The target was an Exocyst subunit Exo70 family protein from the IRL clade, possibly a single domain of it.

Target sequence: MNYQRNSWNKVLEFMKLDNNASMQPNEEANSMKDKLKSFNKLFGKICRVQSSWFIVDKHLKREIITSIVKLLLPAYAKFIRRFQRVLQFGKNADKYIKYEMEDIATGLDDLFQGSSKSD

Starting nanobody, numbered sequentially along the chain: QVQLVESGGGLVQAGDSLRLSCAASGRTSSLKLMAWFRQAPGKEREFVAAINLSDGSTYYADSVRGRFTISKDNAKNTVNLRMNSLKSEDTAIYYCAALRFSLRIPEFMIYAANYWGQGTQVTVSS

Modelled complex:
């Protein structure tokens, strides 16, 4: 539990929104691009690694995944909405957005399944 | 672009049976998963049952397993929940939800569902 918490806390930290109104639009855009790049790399890595792990206890597995889903899905949705607004929607924002909400949800849904189909 | 309409709720006695229906209209070809959730007064909305529209796989919360049956009517884009052996604890507003992708753990739909119905009240008196 604590190991999963520490890994996912870092992912969640990238998705935190800074409501500091003093940030210039250009500075906010660059900060969000950096956070999103870091998120994409770490989320993908953790999902790949933890999908190969296997938790036999179905109730424990579901409880762990649910705790992550409750925090990450809303945070990601809020981040992406703000990101698209800051970059004024369109291709500029889309080239940084690697994961749709479906990808986030299915990635979390696949955790701890013992998947061997890597790459 | 999808509307979900629940029907079949009502007041029944403990031990009775009831059938809920959820009719989907609009761009329904994109739907992959449909589910029932319920919310009792003062409680959070909780998962009841789900069905994968592509392969027909069904999922149930532990509290309803063996008593409730979810099914789909392929011709009508309608999902039904047959509720047998009703208990006072089943009293709630029942909501239909739909999702444009599949999940192994359909409880996650509460965080990511694309569409929700308005709900239908089920009241089980003892």
């Amino acid at each position: 539990m604590n190991y999963q918490r520490n890994s996912w806390n870092k992912v969640l930290e990238f998705m935190k929104l800074d409501n500091n109104a003093s940030m210039q639009p250009n500075e906010e855009a660059n900060s969000m691009k950096d956070k999103l790049k870091s998120f994409n790399k770490l989320f993908g890595k953790i999902c790949r690694v933890q999908s190969s792990w296997f938790i036999v206890d179905k109730h424990l597995k579901r409880e762990i995944i649910t705790s992550i889903v409750k925090l990450l899905l809303p945070a990601y949705a809020k981040f992406i909405r703000r990101f698209q607004r800051v970059l004024q929607f369109g291709k500029n924002a889309d080239k940084y957005i690697k994961y749709e909400m479906e990808d986030i949800a299915t990635g979390l849904d696949d955790l701890f399944q013992g998947s061997s189909k890597s790459d | 672009q999808v509307q979900l309409v629940e029907s079949g709720g009502g007041l029944v006695q403990a031990g009775d049976s009831l059938r809920l229906s959820c009719a989907a209209s609009g761009r329904t070809s994109s739907l992959k998963l449909m589910a029932w959730f319920r919310q009792a007064p003062g409680k959070e909305r909780e998962f009841v049952a789900a069905i994968n529209l592509s392969d027909g796989s069904t999922y149930y919360a532990d509290s309803v397993r063996g008593r409730f049956t979810i099914s789909k009517d392929n011709a009508k884009n309608t999902v039904n929940l047959r509720m047998n052996s009703l208990k006072s604890e089943d009293t709630a507003i029942y909501y239909c939800a739909a999702l444009r992708f599949s999940l192994r753990i359909p409880e996650f739909m509460i965080y990511a569902a694309n569409y929700w119905g308005q709900g239908t009240q089920v009241t089980v008196s003892s």

The structures, and every gain, loss or lack of effect described here, were estimated by computation and not measured.

The first mutant, L103H+E107D, altered the binder's CDR3 loop, where Leu103 lay against target Ala105 and Asp109, and Glu107 formed a salt bridge with target Arg62. The pair tended to worsen predicted binding, and the starting design remained the template. No reliable binding pose emerged. A shorter acid may have reached Arg62 poorly, or histidine may have been a poor substitute for leucine's nonpolar surface.

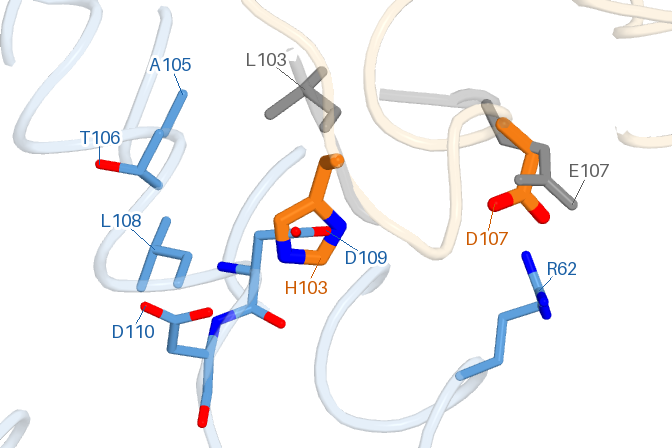
L103H+E107D overlaid on the earlier pose near target Arg62, Ala105 and Asp109, with old side chains gray, new ones orange and target residues blue. These views use one predicted model apiece and draw its polar contacts as dashes; the text follows the consensus of the predictions, so the two can differ.

I105R replaced a CDR3 isoleucine that touched target Ile65 and hydrogen-bonded through its backbone to target Asp109. Tighter binding was computed, and this mutant became the template. Arg105 formed a salt bridge with Asp109, which probably outweighed its nearness to the target's like-charged Arg62. Nearby, binder Phe101 traded target Ala105 for Met101, and binder Leu103 lost its packing.

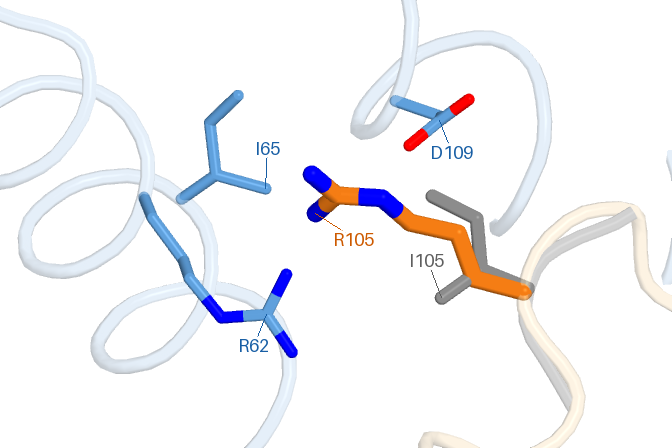
I105R beside target Arg62, Ile65 and Asp109, with the old binder overlaid on the new pose.

F108W+N114E changed two more CDR3 residues: Phe108, which rested on target Ile65 and Val69, and Asn114, which had no lasting contact. Predicted binding improved greatly, and both substitutions were carried forward. Trp108 kept the old contacts and also reached target Ala105, Leu108 and Asp109, while Glu114 found no steady partner. The larger indole ring plausibly filled more of a mostly nonpolar patch among the target's helices, although neither substitution was tested alone.

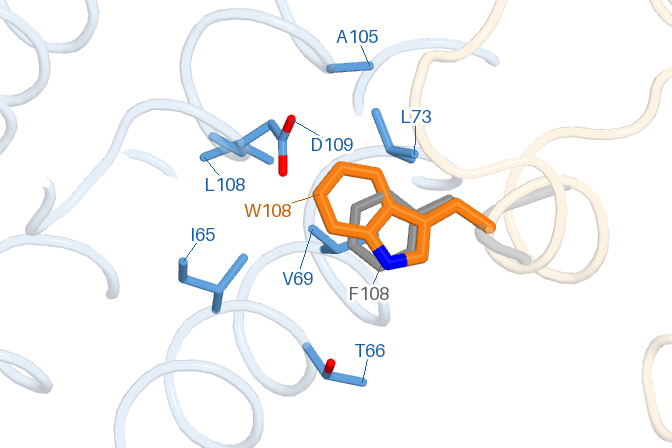
F108W among target Ile65, Val69, Ala105, Leu108 and Asp109.

F101L+R105L+E107P+Y111I ranged across the loop. Binder Phe101 had touched target Met101 and Glu102, Arg105 had paired with target Asp109, Glu107 had grazed target Arg62, and Tyr111 had covered target Val69 and Lys70. Modelled binding strength seemed far lower than for the template, which was kept. The mutant could not be placed on the target with confidence. It had given up aromatic surface and charge while acquiring a backbone-restricting proline, and any of these could have mattered.

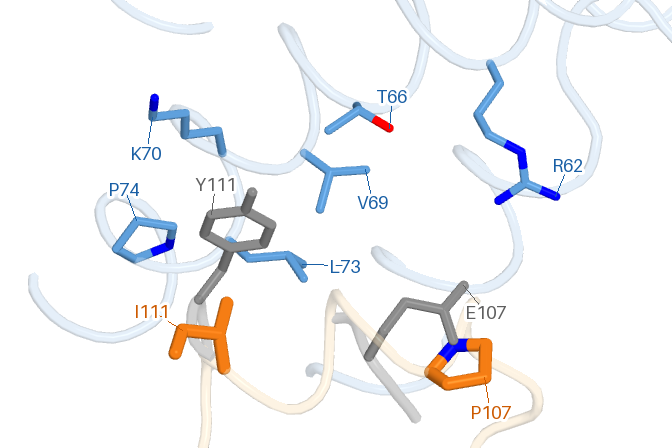
Y111I and E107P overlaid on the earlier pose near target Arg62, Val69 and Lys70.

R105T+W108F replaced the arginine paired with target Asp109 and the tryptophan spanning the nonpolar patch. Placed in the template, they shifted predicted binding sharply for the worse and were dropped. Thr105 offered Asp109 only a hydrogen bond, and binder Arg104 also lost its salt bridge to that residue. Phe108 touched target Ile65, Thr66 and Val69 but fell short of Ala105 and Leu108. Reduced charge pairing and reduced burial were both plausible causes.

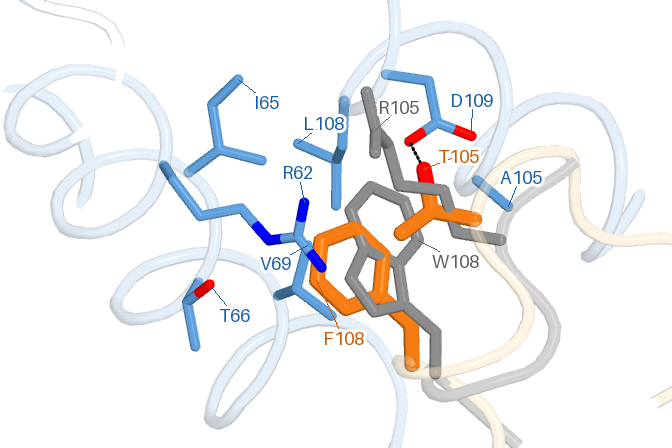
W108F and R105T near target Ile65, Val69, Leu108 and Asp109.

In R104K+W108H+Y111F+E114Q, the outgoing Arg104 had touched target Thr106 and formed salt bridges with Asp109 and Asp110. Trp108 had occupied the nonpolar patch, Tyr111 had lain on target Val69 and Lys70, and Glu114 had lacked a steady partner. The mutant looked like a much worse binder in the predictions and was set aside. Lys104 kept a salt bridge only to Asp110, and binder Arg105 lost its own to Asp109. His108 hydrogen-bonded to target Thr66 and retained Val69, Phe111 touched Thr66 and Lys70, and Gln114 remained free. The new polar contact apparently could not repay the lost packing and charge pairing.

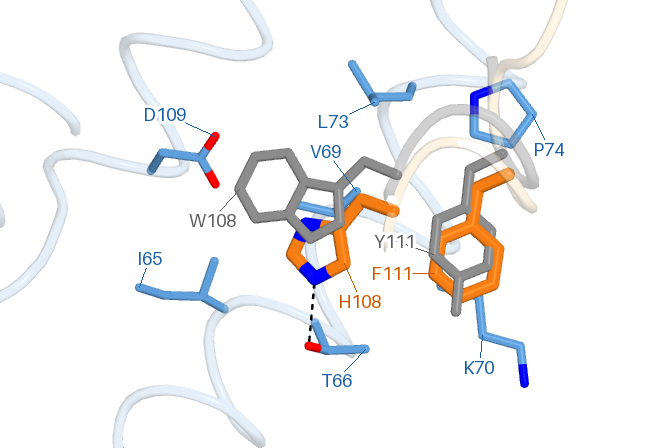
W108H and Y111F near target Thr66, Val69 and Lys70.

S102T added a methyl group to a CDR3 serine that only brushed target Glu102. It tended to leave predicted binding alone, so the template stood. Thr102 hydrogen-bonded to that glutamate, but such a bond at the edge of an interface may do little more than replace one to water.

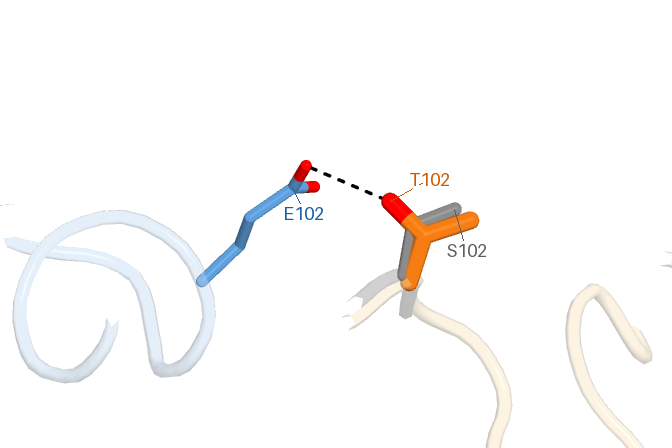
S102T beside target Glu102.

R104K, on its own, replaced the arginine that engaged target Thr106, Asp109 and Asp110. Weaker binding was computed, and the arginine stayed. Lys104 made only glancing contact with Thr106 and Asp109; binder Phe101 also lost target Glu102, while Trp108 gained target Leu73. In this version of the loop, arginine's broad guanidinium group probably joined the neighboring carboxylates better than lysine's compact amine could.

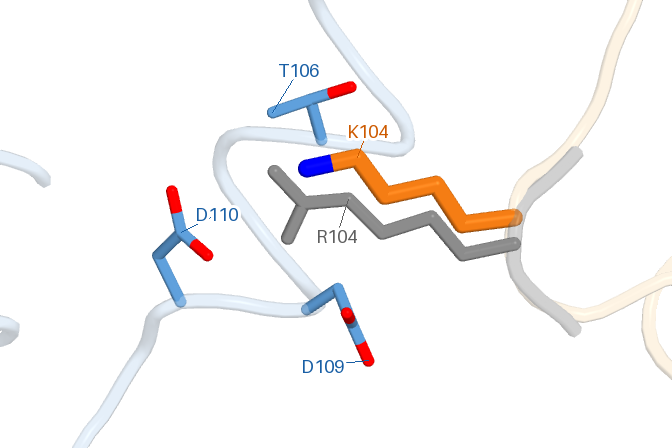
R104K near target Thr106, Asp109 and Asp110.

L103P changed a binder leucine that by then scarcely met target Ala105. Predicted binding fell steeply, and the template was retained. Pro103 had no persistent contact, but losing so faint an interaction hardly explained the result. Proline restricts the backbone and may have suited the loop poorly with this particular set of neighbors.

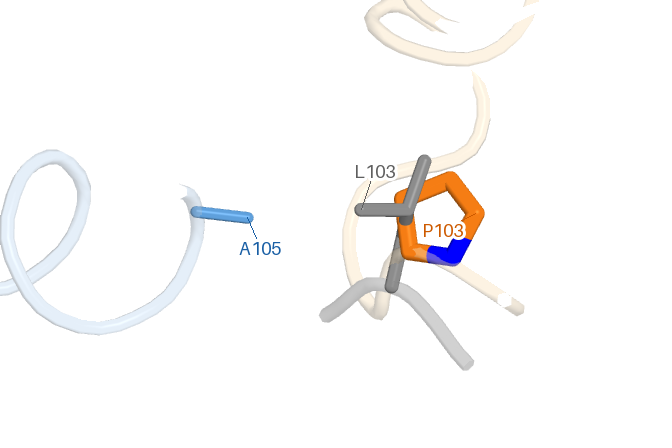
L103P beside target Ala105.

F101V+W108K replaced the binder's aromatic rings on target Met101 and Glu102 and on the patch around target Ile65, Val69 and Leu108. Computed binding strength seemed far below that of the template, and neither substitution was kept. No dependable pose was found. Valine has much less surface than phenylalanine, and a lysine charge would probably be costly to bury in that patch.

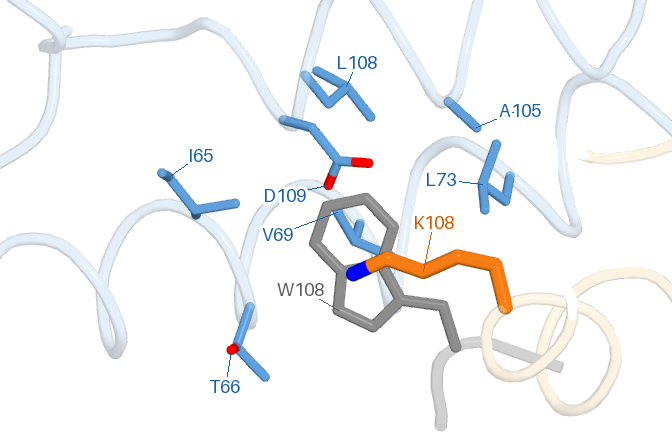
W108K near target Ile65, Val69, Ala105 and Leu108.

R104K+W108H again replaced the arginine on target Asp109 and Asp110 and the tryptophan on the patch, this time with no other changes. The pair moved predicted binding strongly downward and was discarded. Lys104 formed a salt bridge only with Asp110, and His108 hydrogen-bonded to target Thr66 and touched Val69. Binder Arg105 lost its bridge to Asp109, and Tyr111 left Val69. Because R104K alone had cost less, the small, polar histidine appeared to add a penalty of its own.

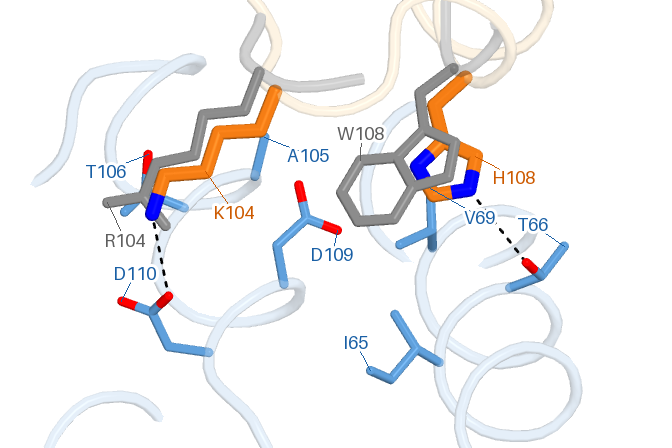
W108H and R104K near target Thr66, Val69, Asp109 and Asp110.

S102E put an acid in place of the binder serine that skimmed target Glu102. In the model, the mutant looked like neither a better nor a worse binder, and the template was unchanged. The two glutamates lay close together, and binder Tyr111 gained contact with target Leu73. With neither a hydrogen bond nor a like charge making a difference, binder position 102 seemed permissive, perhaps because water screened it.

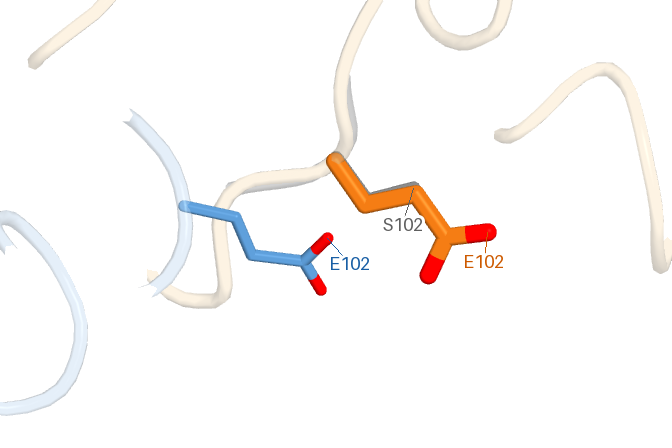
S102E beside target Glu102.

R100T+R105T+M109F+E114Q changed CDR3 residues of which only Arg105, paired with target Asp109, had a steady contact. The combination tended to worsen predicted binding and was not adopted. Thr105 hydrogen-bonded to Asp109, and binder Arg104 gained packing there, while the other new residues stayed clear of the target. Losing the salt bridge was the most visible explanation, though indirect effects on the loop could not be excluded.

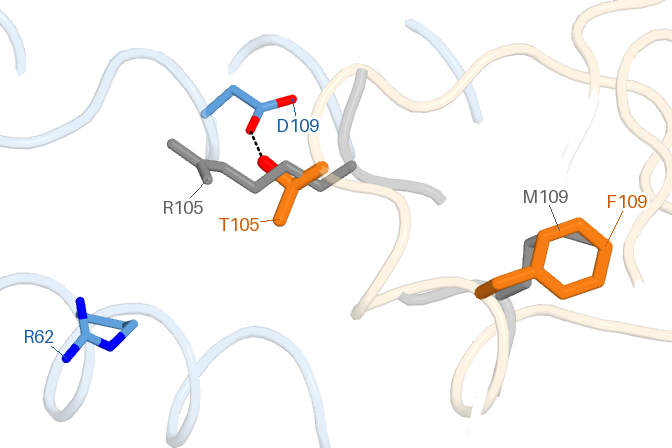
R105T and M109F, with target Arg62 and Asp109.

Y111H exchanged the binder tyrosine on target Val69 and Lys70 for a smaller aromatic residue. The calculation gave weaker binding, and tyrosine was retained. His111 touched the same residues, so the contacts alone did not account for the loss. Its more polar ring probably covered the valine and the lysine's hydrocarbon stem less effectively.

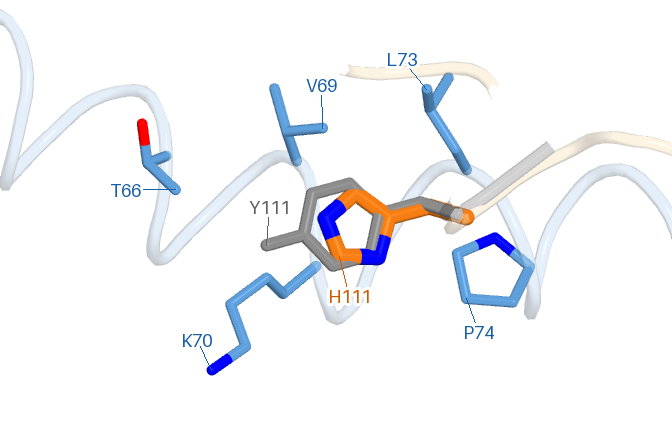
Y111H beside target Val69 and Lys70.

R100S+L103P+R104K+R105H rebuilt the early part of CDR3. Arg100 had no stable contact and Leu103 grazed target Ala105; Arg104 paired with target Asp109 and Asp110, and Arg105 paired with Asp109 close to target Arg62. Predicted binding improved, and the mutant became the template.

His105 hydrogen-bonded to both Arg62 and Asp109, as a neutral imidazole can by accepting one bond and donating another. Ser100 just reached target Met101, Lys104 just reached Asp109, and Pro103 had no steady partner. Binder Phe101 regained target Ala105, Tyr111 added target Pro74, and the backbone of Glu114 bonded to target Arg81. Since L103P and R104K had each been unfavorable alone, their effects evidently depended on context. Relief of repulsion near Arg62 may have helped, but no single substitution could be credited.

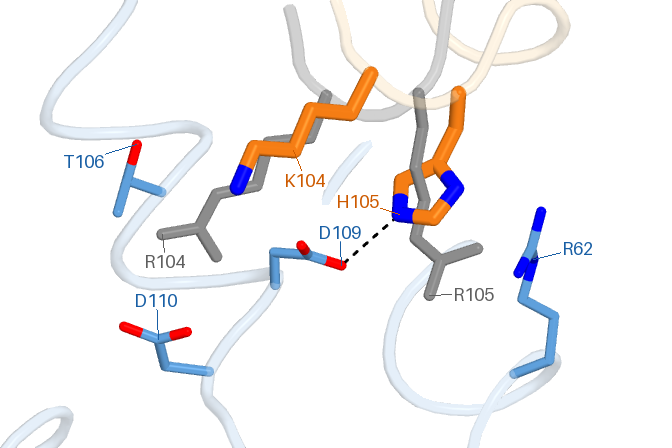
R105H and R104K near target Arg62, Asp109 and Asp110.

R27P+Y115T replaced Arg27 in CDR1, which lay against Phe89 in a target loop, and Tyr115 in CDR3, which lay against target Arg81. Predicted binding strength seemed much lower than for the template, which was kept. Neither new residue held a contact, and the binder shifted. Its Lys104 gained bonds to target Asp109 and Asp110, but Trp108 lost target Ala105, Tyr111 lost Pro74, and Glu114 lost Arg81. One or both of the outlying contacts probably helped to hold the binder's orientation.

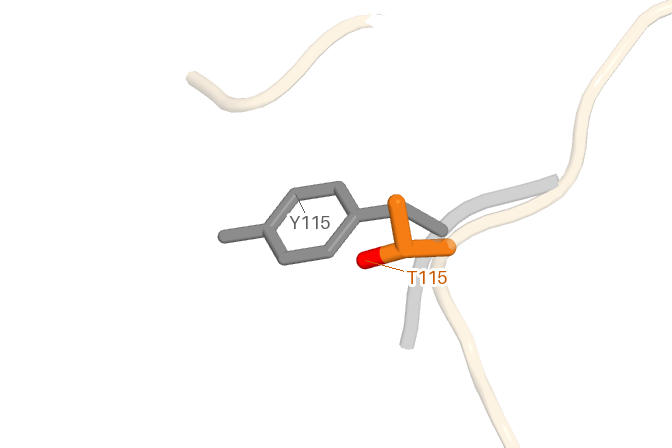
Y115T with the old binder overlaid on the new pose and no target residue near enough to draw.

H105L+W108F replaced the histidine linking target Arg62 and Asp109, together with the tryptophan on the patch. In the template, the pair shifted computed binding unfavorably and was not kept. Leu105 could form no side-chain hydrogen bonds and only grazed Arg62, while Phe108 again settled on target Ile65, Thr66 and Val69 without reaching Ala105 or Leu108. Either loss could have contributed.

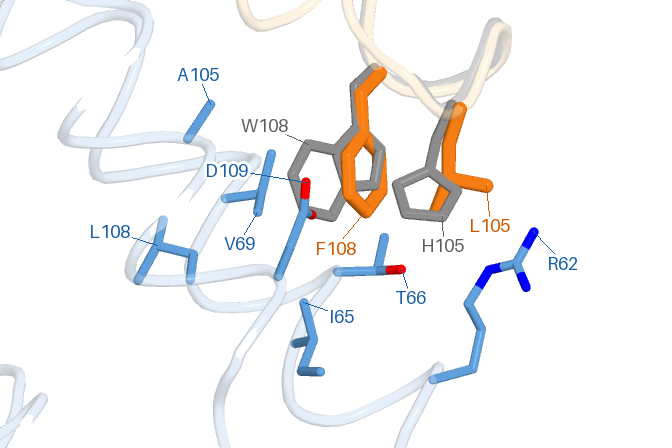
W108F and H105L near target Arg62, Ile65, Val69 and Asp109.

The best design overall therefore carried R100S+L103P+R104K+I105H+F108W+N114E relative to the start. It was predicted to bind far better than the starting nanobody, with a confidently modelled interface.

Final sequence: QVQLVESGGGLVQAGDSLRLSCAASGRTSSLKLMAWFRQAPGKEREFVAAINLSDGSTYYADSVRGRFTISKDNAKNTVNLRMNSLKSEDTAIYYCAALSFSPKHPEWMIYAAEYWGQGTQVTVSS

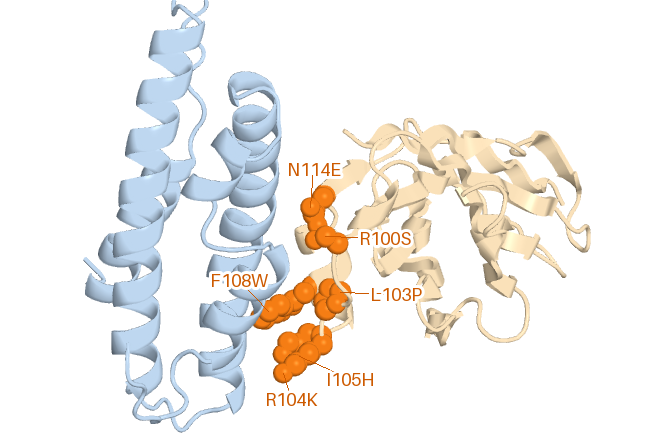
The whole final complex, with the target pale blue, the binder pale orange and the side chains that differ from the start as orange spheres.

Against this target, the predictions favored a large aromatic residue at binder position 108, with tryptophan reaching from target Ile65 and Val69 across to Ala105 and Leu108. Every mutant that replaced it with phenylalanine, histidine or lysine fared worse, though each carried other substitutions. At binder position 105, they favored a polar side chain able to engage target Asp109: arginine surpassed isoleucine, and the final histidine also bonded to Arg62, which formed a salt bridge with binder Glu107. Threonine and leucine at 105 appeared only in poorer mutants.

Around this center, the predictions favored tyrosine over histidine at binder position 111, against target Val69, Lys70 and Pro74. They also supported keeping binder Phe101 on target Met101, Glu102 and Ala105, binder Tyr115 on target Arg81, and binder Arg27 on target Phe89, which the framework's Gln1 also touched, although these were varied only in combinations. Binder position 102 tolerated serine, threonine or glutamate. The changes to avoid were smaller or charged residues on the nonpolar patch, joint removal of the outlying contacts, and Pro103 or Lys104 introduced without the accompanying changes in the loop.